A phenylalanine in a loop, right beside a lysine, is the landmark of this site on a bacterial flavin reductase like domain-containing protein. The design set against it was an 81-residue minibinder.

Target sequence: MQMNPEAKKTALRMIPYGLYVLTTEDADGRISGATVNWVTQTSFQPPLVAVGVKQDSLVHDIIKKSGSFALNVLGKNQQGMAYAFFKPAERDGGKLGGHDFHRGEGGCPLIDEAPAFVECTLSGSVEKGDHSLFVGEVIQAGVNQEPEGRADEATLWLSDLGEKTFYGG

Starting binder: MEVRIDLSPEEREDARLMLEFFKEEFGDKFDGIYLDGDELVYDSDPSKGGEFMSFMDKEDFYNMFESLLEYAREELRKRRQ

Modelled complex:
Amino acid sequence: MQMNPEAKKTALRMIPYGLYVLTTEDADGRISGATVNWVTQTSFQPPLVAVGVKQDSLVHDIIKKSGSFALNVLGKNQQGMAYAFFKPAERDGGKLGGHDFHRGEGGCPLIDEAPAFVECTLSGSVEKGDHSLFVGEVIQAGVNQEPEGRADEATLWLSDLGEKTFYGG
Amino acid sequence: MEVRIDLSPEEREDARLMLEFFKEEFGDKFDGIYLDGDELVYDSDPSKGGEFMSFMDKEDFYNMFESLLEYAREELRKRRQ
């Protein structure tokens, strides 16, 4: 039975998304980051998040090897950082994708300019389709810049990039 | 996937400045975006520098590409003031 393509597209686009920079590093020193939006919390105890990650991306390979990743929250005016990480980030000295970073307690790169982060160890995955679902248990979290007002409204949303924009990173 | 956007003469000069801005701010991350005559081109083929592969179809890519141009235009205005 064939699904109506217009209805499928519309229904899937009714799912609202924030924007995050996923960062990761493995023991061989491979380090990268990428803008992602298919992100949600899925458990309180243990604290779990899930993220869709493009299967043919560098960050996918690094996460599979390292077993860890971080999600860096983007502030309302950090569209530039979102665009900078639309393709795999490269390290140049103390910068990743052109932004200063330091390593978290779990070894993941954390972007200094990000208002908040969660650092995760990989807890499970579903490797089907063009994106794998990675489930991460949050082992560290920090707030570098307190949100004004409602926390989730103070961050960058996919819709903030434009009325007609859609991305599945 | 390849997206092409026709530009007016004024838009072509703005696009050139925007591409210089992207090169300065993001390095080679935007090599897959370039001017070809009167058109601004984004080619998502990794062999051509385009590694932004997270769009369902050409319309999605076109809309995000226009948003990138508008973002760059706004940042260039800030620099001129």
């Amino acid at each position: 039975m064939q699904m109506n393509p217009e209805a499928k597209k519309t229904a899937l686009r009714m799912i609202p998304y924030g924007l995050y920079v996923l960062t990761t590093e493995d023991a061989d020193g491979r380090i990268s980051g990428a803008t992602v939006n298919w992100v949600t919390q899925t458990s309180f105890q243990p604290p779990l998040v899930a993220v869709g990650v493009k299967q043919d991306s560098l960050v996918h390979d690094i996460i599979k090897k390292s077993g860890s990743f971080a999600l860096n929250v983007l502030g309302k005016n950090q569209q530039g950082m979102a665009y900078a990480f639309f393709k795999p980030a490269e390290r140049d000295g103390g910068k990743l994708g052109g932004h200063d970073f330091h390593r978290g307690e779990g070894g993941c790169p954390l972007i200094d300019e990000a208002p908040a982060f969660v650092e995760c160890t990989l807890s499970g995955s579903v490797e089907k389709g063009d994106h794998s679902l990675f489930v991460g248990e949050v082992i560290q979290a920090g707030v570098n810049q307190e949100p004004e007002g409602r926390a989730d409204e103070a961050t960058l949303w996919l819709s903030d990039l434009g009325e007609k924009t859609f991305y599945g990173g | 996937m390849e997206v092409r956007i026709d530009l007016s003469p004024e838009e072509r000069e703005d696009a050139r400045l925007m591409l210089e801005f992207f090169k300065e701010e993001f390095g080679d991350k935007f090599d897959g975006i370039y001017l070809d005559g009167d058109e601004l081109v984004y080619d998502s083929d990794p062999s051509k520098g385009g590694e932004f592969m997270s769009f369902m179809d050409k319309e999605d890519f076109y809309n995000m590409f226009e948003s990138l141009l508008e973002y760059a235009r706004e940042e260039l205005r800030k620099r001129r003031q």

That phenylalanine is target F86. At the start, binder F52 and M64 rested against it, binder L68 and Y71 covered target Y83, and the binder's acidic residues paired with target K9 and R13. All structures and binding changes here came from computer modelling, with nothing measured. Each round made replacements in the parent, meaning the best binder up to that point.

## Round 1: E51Q, F52V, D60S

In the binder's loop, E51 grazed target P88 and F52 lay against target F86 and K87. D60, in helix 2, formed a salt bridge with target R13 and touched F166. According to the prediction, the three replacements made the binder worse at holding the target.

No reliable pose emerged. Losing an aromatic ring or a charge pair could each have hurt, but the effects could not be separated.

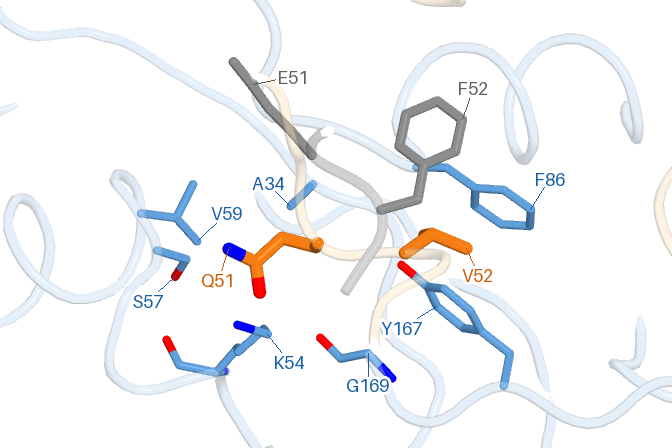
F52V and E51Q overlaid on the parent's pose near target K54, F86 and Y167, with old side chains gray, new ones orange and target residues blue. Dashes in these pictures mark polar contacts in a single prediction; the description keeps to bonds found in a majority of the models.

## Round 2: F30M, Y71A

Binder loop residue F30 only brushed target Y83 and K87, while Y71 in helix 2 covered target Q79, G80 and Y83. With both replacements in, predicted affinity fell.

The variant could not be placed with confidence. Alanine cannot cover the flat patch that a glycine leaves on a helix, though F30M may also have contributed.

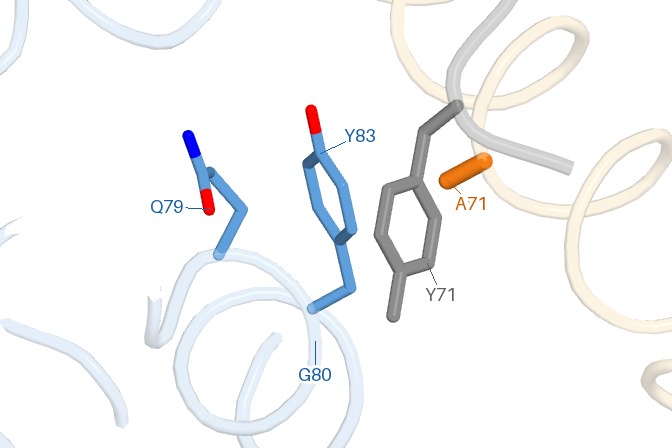
Y71A beside target Q79, G80 and Y83.

## Round 3: F26Y, D57K, D60N

F26 in binder helix 1 touched target A84, while loop residue D57 and helix 2 residue D60 made salt bridges to target K9 and R13. The computed verdict was reduced binding.

The pose was uncertain. Reversing one negative charge and neutralizing the other probably suited that basic patch poorly, although F26Y was not tested apart from them.

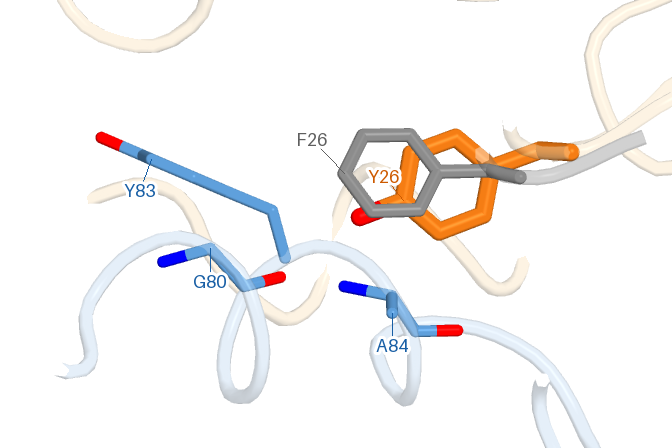
F26Y overlaid on the parent's pose near target G80, Y83 and A84.

## Round 4: K48E

Binder K48 sat in a loop with no lasting target contact. According to the prediction, glutamate there made the binder far better at holding the target, and this became the parent.

E48 had no steady partner either, but the pose shifted. Binder F52 left target K87 and gained L19, N37 and Y167. Binder K29 stopped packing on target K87, and binder S54 lost its backbone hydrogen bond to target G168. The charge reversal may have eased the approach to target K54 and K87, but no direct contact explained the gain.

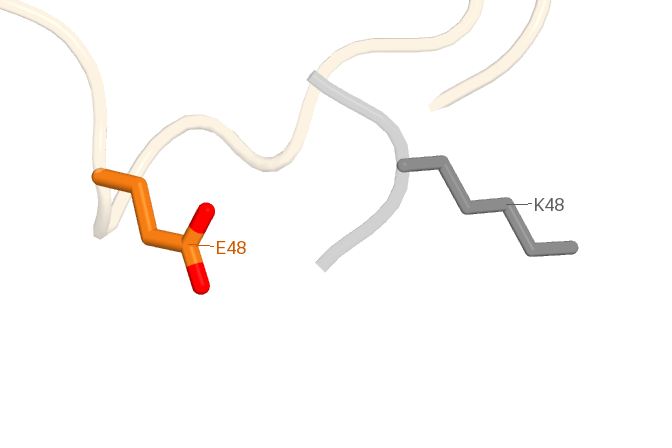
K48E, with the old binder overlaid on the new pose and no target residue close enough to draw.

## Round 5: F26Y, M56L

Binder F26 now lay against target Y83 and A84, and loop residue M56 against target Y167. When these replacements went in, modelled affinity fell sharply.

No dependable pose remained. Tyrosine's hydroxyl could have been awkward against a largely nonpolar surface, or branched leucine could have fitted worse than flexible methionine.

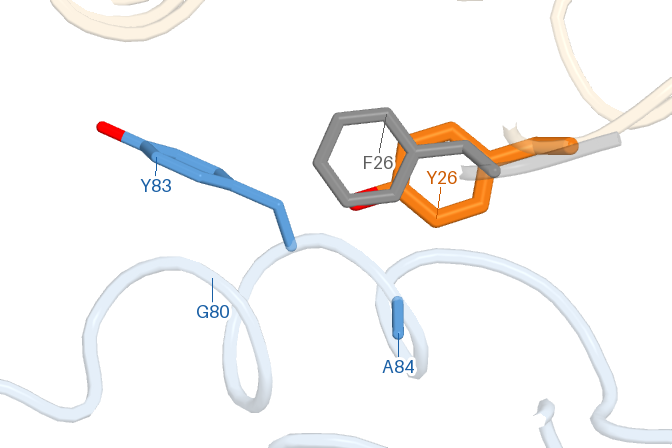
F26Y beside target G80, Y83 and A84.

## Round 6: F52I

Binder F52 filled a pocket made of target L19, T35, N37, F86, L158 and Y167. The predicted verdict on isoleucine was greatly reduced binding.

The model found no convincing pose. Isoleucine is also hydrophobic, so this single change suggested that the pocket needed the reach and flat shape of a ring.

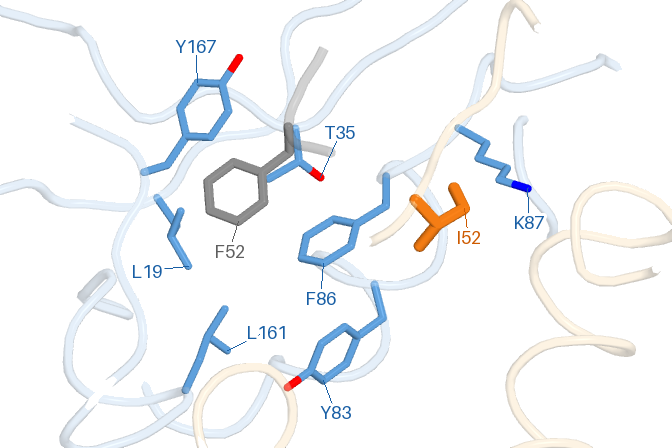
F52I overlaid on the parent's pose among target L19, T35, F86 and Y167.

## Round 7: P46K

Binder P46, in the loop, was only just in contact with target K54. According to the prediction, lysine made the binder far worse at holding the target.

The placement became unreliable, which so faint a contact did not explain. Proline may have been holding the loop in shape, and added positive charge may have been unwelcome near a target lysine.

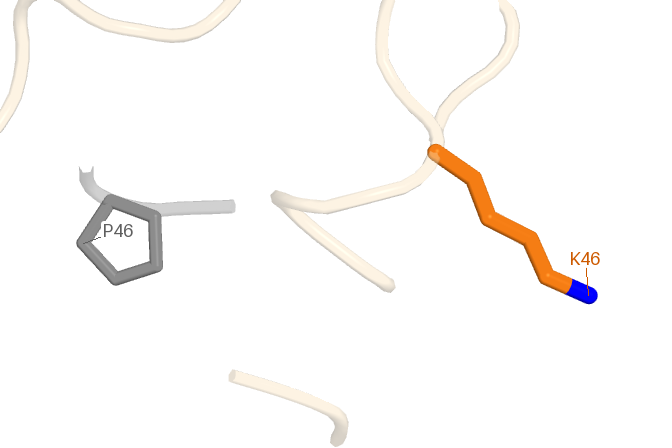
P46K overlaid on the parent's pose, with no target residue close enough to draw.

## Round 8: P46L, E51L, D57E

Binder P46 grazed target K54, and D57 paired with target K9. Binder E51 nestled against target A34, V53 and K54, hydrogen bonding to target S57 and the K54 backbone, and through its own backbone to target Y167. With the three replacements, computed affinity dropped steeply.

No trustworthy pose resulted. Leucine cannot make glutamate's side-chain hydrogen bonds, but losing the proline or lengthening the acid could also have mattered.

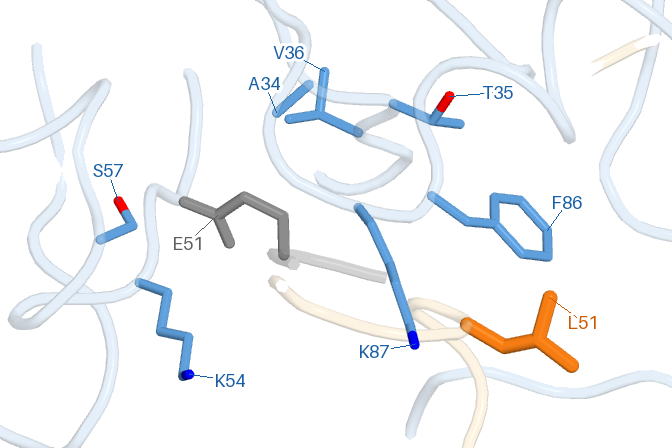
E51L overlaid on the parent's pose near target A34, K54, S57 and F86.

## Round 9: M56V

Binder M56 leaned on target Y167. The modelled verdict on valine was much weaker binding.

The pose was again unresolved. Valine and the earlier leucine are both branched and shorter than methionine, so either may have fitted this stretch of loop poorly.

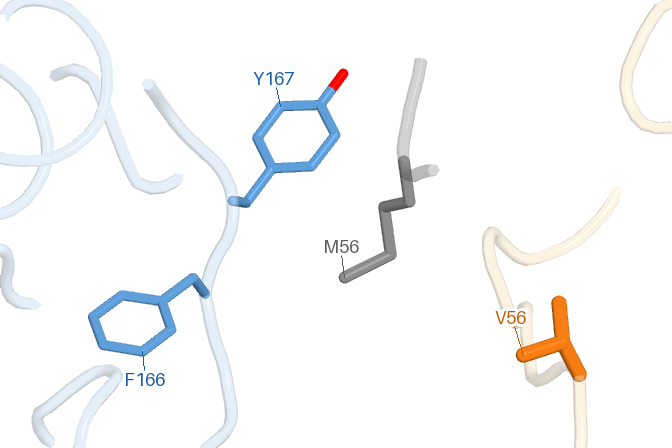
M56V overlaid on the parent's pose near target F166 and Y167.

## Round 10: K29L, D60Y, N63E

Binder loop residue K29 hydrogen bonded through its backbone to target K87 and also bonded to the target's P88 backbone. In helix 2, D60 paired with target R13, and N63 touched target K164 and bonded to its backbone. According to the prediction, these replacements left the binder far worse at holding the target.

The model could not settle on a pose. Each change removed a hydrogen bond donor or a salt bridge, so none could be singled out.

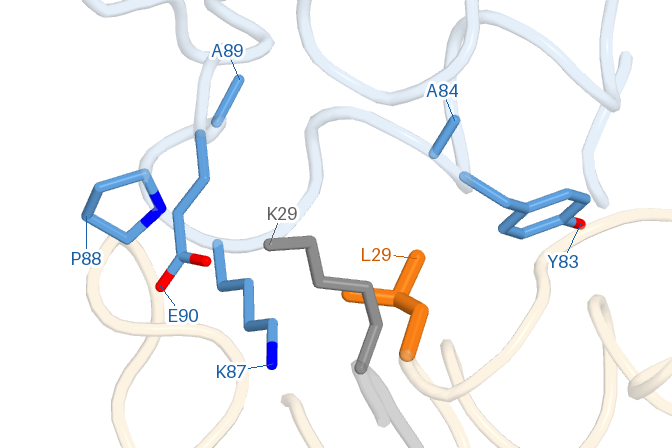
K29L near target A84, K87 and P88.

## Round 11: S67D

S67 in binder helix 2 hydrogen bonded to target T165 and the backbone of L161. When aspartate went in, predicted affinity fell heavily.

There was no credible pose. Serine is small and can donate a hydrogen bond to a backbone carbonyl, whereas aspartate normally cannot, and probably brought an unpaired charge into a tight space.

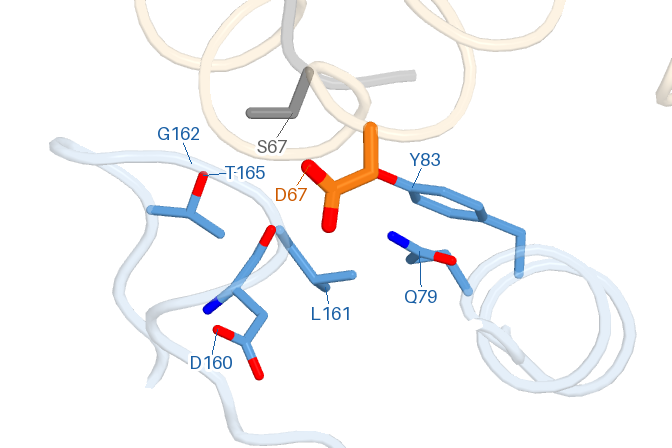
S67D overlaid on the parent's pose near target D160, L161 and T165.

## Round 12: G50V, Y71F

Binder loop residue G50 shared a backbone hydrogen bond with target F86, and Y71 covered target Q79, G80 and Y83. The computed verdict was severely reduced binding.

The binder's position became doubtful. Branched valine may have crowded the close backbone approach, or the tyrosine hydroxyl may have been needed.

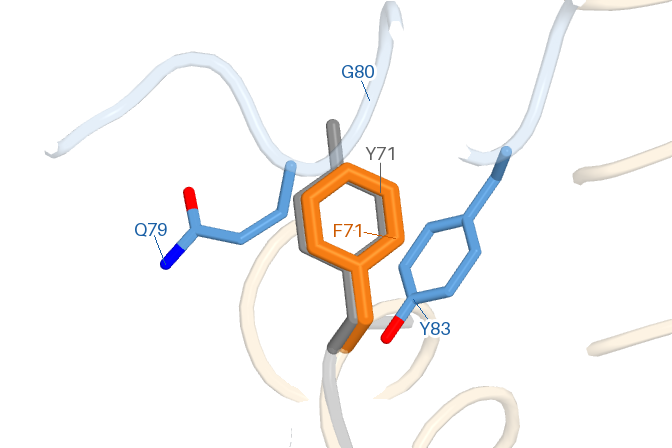
Y71F beside target Q79, G80 and Y83.

## Round 13: F52V, D60Q, M64R

Binder F52 occupied its pocket, D60 paired with target R13, and M64 in helix 2 rested on target F86 and T165. According to the prediction, the replacements made the binder much worse at holding the target.

No firm pose was found. Given round 6, losing the ring might have been enough, but the variant also gave up a salt bridge and put a charge at a hydrophobic contact.

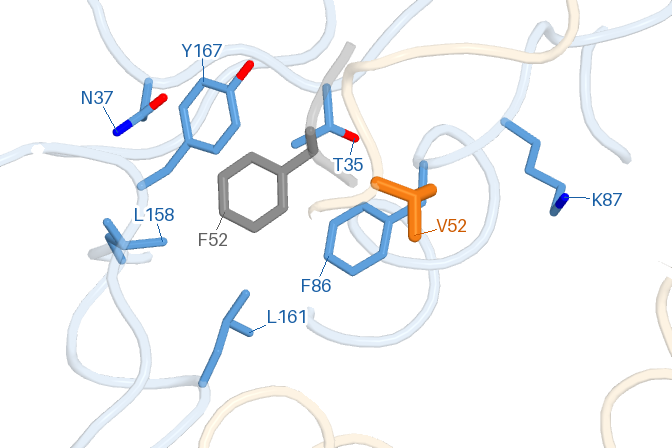
F52V among target T35, N37, F86, L158 and Y167.

## Round 14: E51S

Binder E51 reached along target A34, V53 and K54, bonding to target S57 and the K54 backbone. With serine there, expected affinity fell a long way.

The model gave no secure pose. Serine is polar but was probably too short to reach those partners.

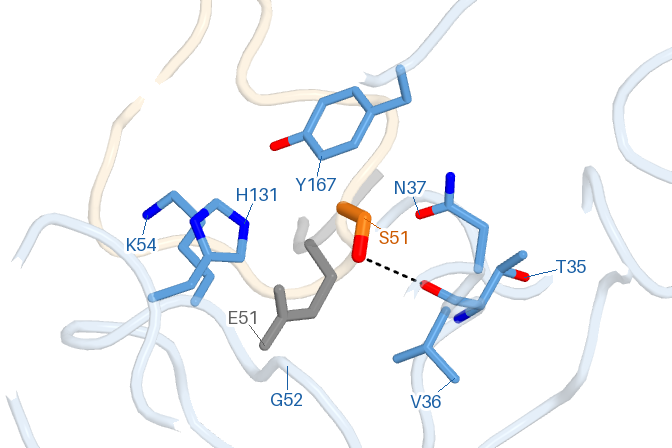
E51S near target T35, G52, K54 and Y167.

## Round 15: G50S, E51Q, S54D

In the binder loop, G50 bonded to the target's F86 backbone, E51 made the contacts just described, and S54 touched and hydrogen bonded to target K54. The predicted verdict was improved binding, and all three were carried forward.

S50 bonded to the target's F86 backbone. Q51 kept the bonds to target K54 and Y167 and added a backbone pairing with F86, while D54 formed a salt bridge with target K54. Elsewhere, binder E48 paired with target K87, binder F22 met target Y83, and binder F30 met target F86. Binder K29 lost its backbone bond to target K87, and binder M56 left target Y167.

The new charge pairs plausibly helped, and glutamine preserved glutamate's reach, but no replacement could be credited alone. E51Q had also appeared in round 1, with different companions and a different parent.

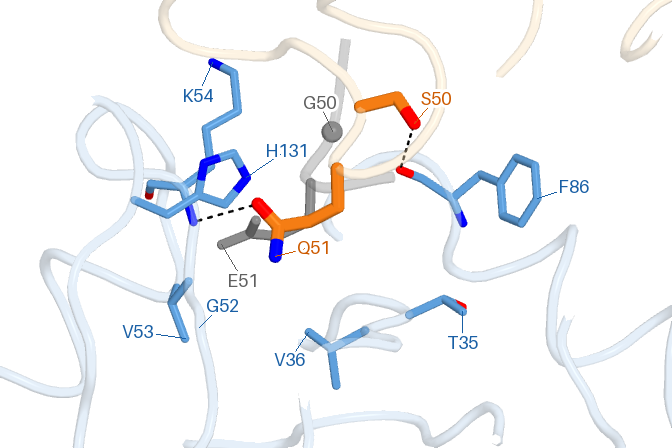
E51Q and G50S near target G52, V53, K54 and F86.

## Round 16: F22N, K29Q

F22 in binder helix 1 rested on target Y83, while K29 now only skimmed the target around A84 and K87 to E90. According to the prediction, the pair made the binder better at holding the target, giving a new parent.

N22 had no stable contact. Q29 settled against target A84 and K87 and bonded to the backbone of F86 and K87, and binder D28 gained a backbone bond to target K87. A neutral amide probably suited this spot beside a lysine, though F22N's share was unknown.

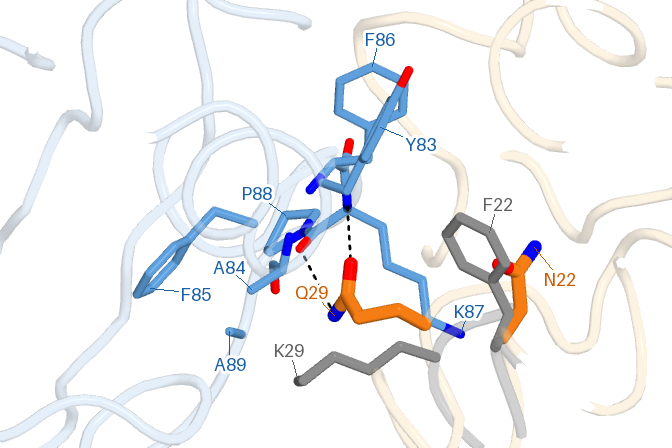
K29Q and F22N near target Y83, A84, F86 and K87.

## Round 17: P46A, F55E

Binder P46 bonded through its backbone to target K54, and loop residue F55 lay against target K54, D130, H131 and Y167. When both were replaced, predicted affinity fell.

A46 merely brushed target K87, and E55 held no steady contact. Glutamate likely lost the ring's packing and may have been repelled by target D130, while alanine may have loosened the loop.

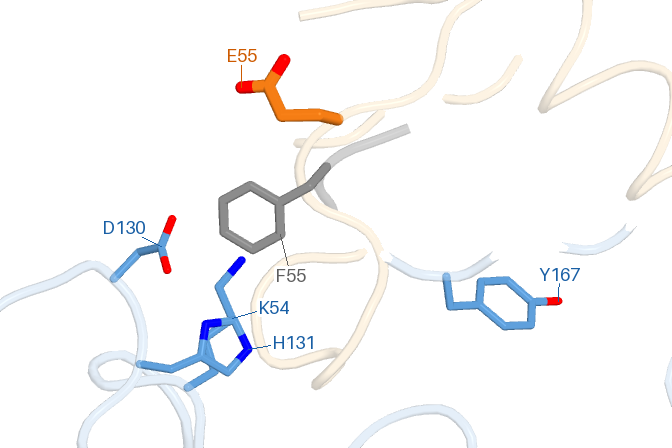
F55E near target K54, D130, H131 and Y167.

## What the predictions favor

The best design came from round 16 and carried F22N, K29Q, K48E, G50S, E51Q and S54D. It was predicted to bind far better than the start, with a confidently modelled interface.

Final binder: MEVRIDLSPEEREDARLMLEFNKEEFGDQFDGIYLDGDELVYDSDPSEGSQFMDFMDKEDFYNMFESLLEYAREELRKRRQ

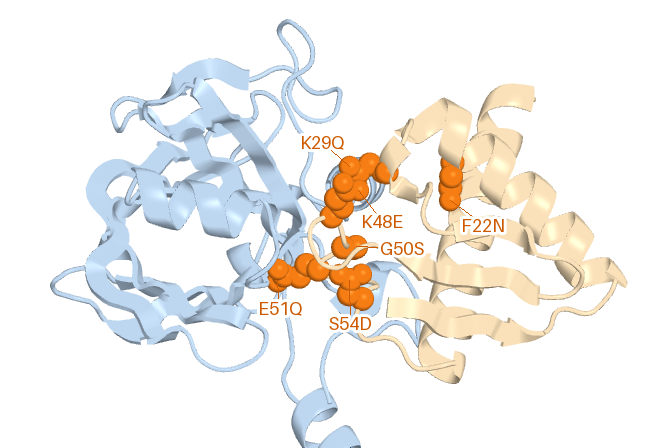
The final complex, with the target pale blue, the binder pale orange and side chains that differ from the start as orange spheres.

The predictions favored a binder loop that set an aromatic ring, F52, among target L19, T35, N37, F86 and Y167. Next to it they favored a long polar side chain at binder position 51 and a small residue at 50, bonding to the target backbone. Binder S67 supplied a small hydrogen bond donor by target L161 and T165, and binder Q29 an amide by target K87.

Around that core, the favored design covered the target's G80 to A84 stretch with binder F26, L68 and Y71, target F86 with binder F30, M53 and M64, and target H131 and Y167 with binder F55. Binder D54, D57 and D60 met target K54, K9 and R13, and position 48 did far better with glutamate than lysine. Apart from position 48, these preferences rested on contacts and combined replacements, so they were less certain.

The single replacements argued most clearly against an aliphatic residue at binder position 52, a short one at 51, aspartate at 67, valine at 56 and lysine in place of P46.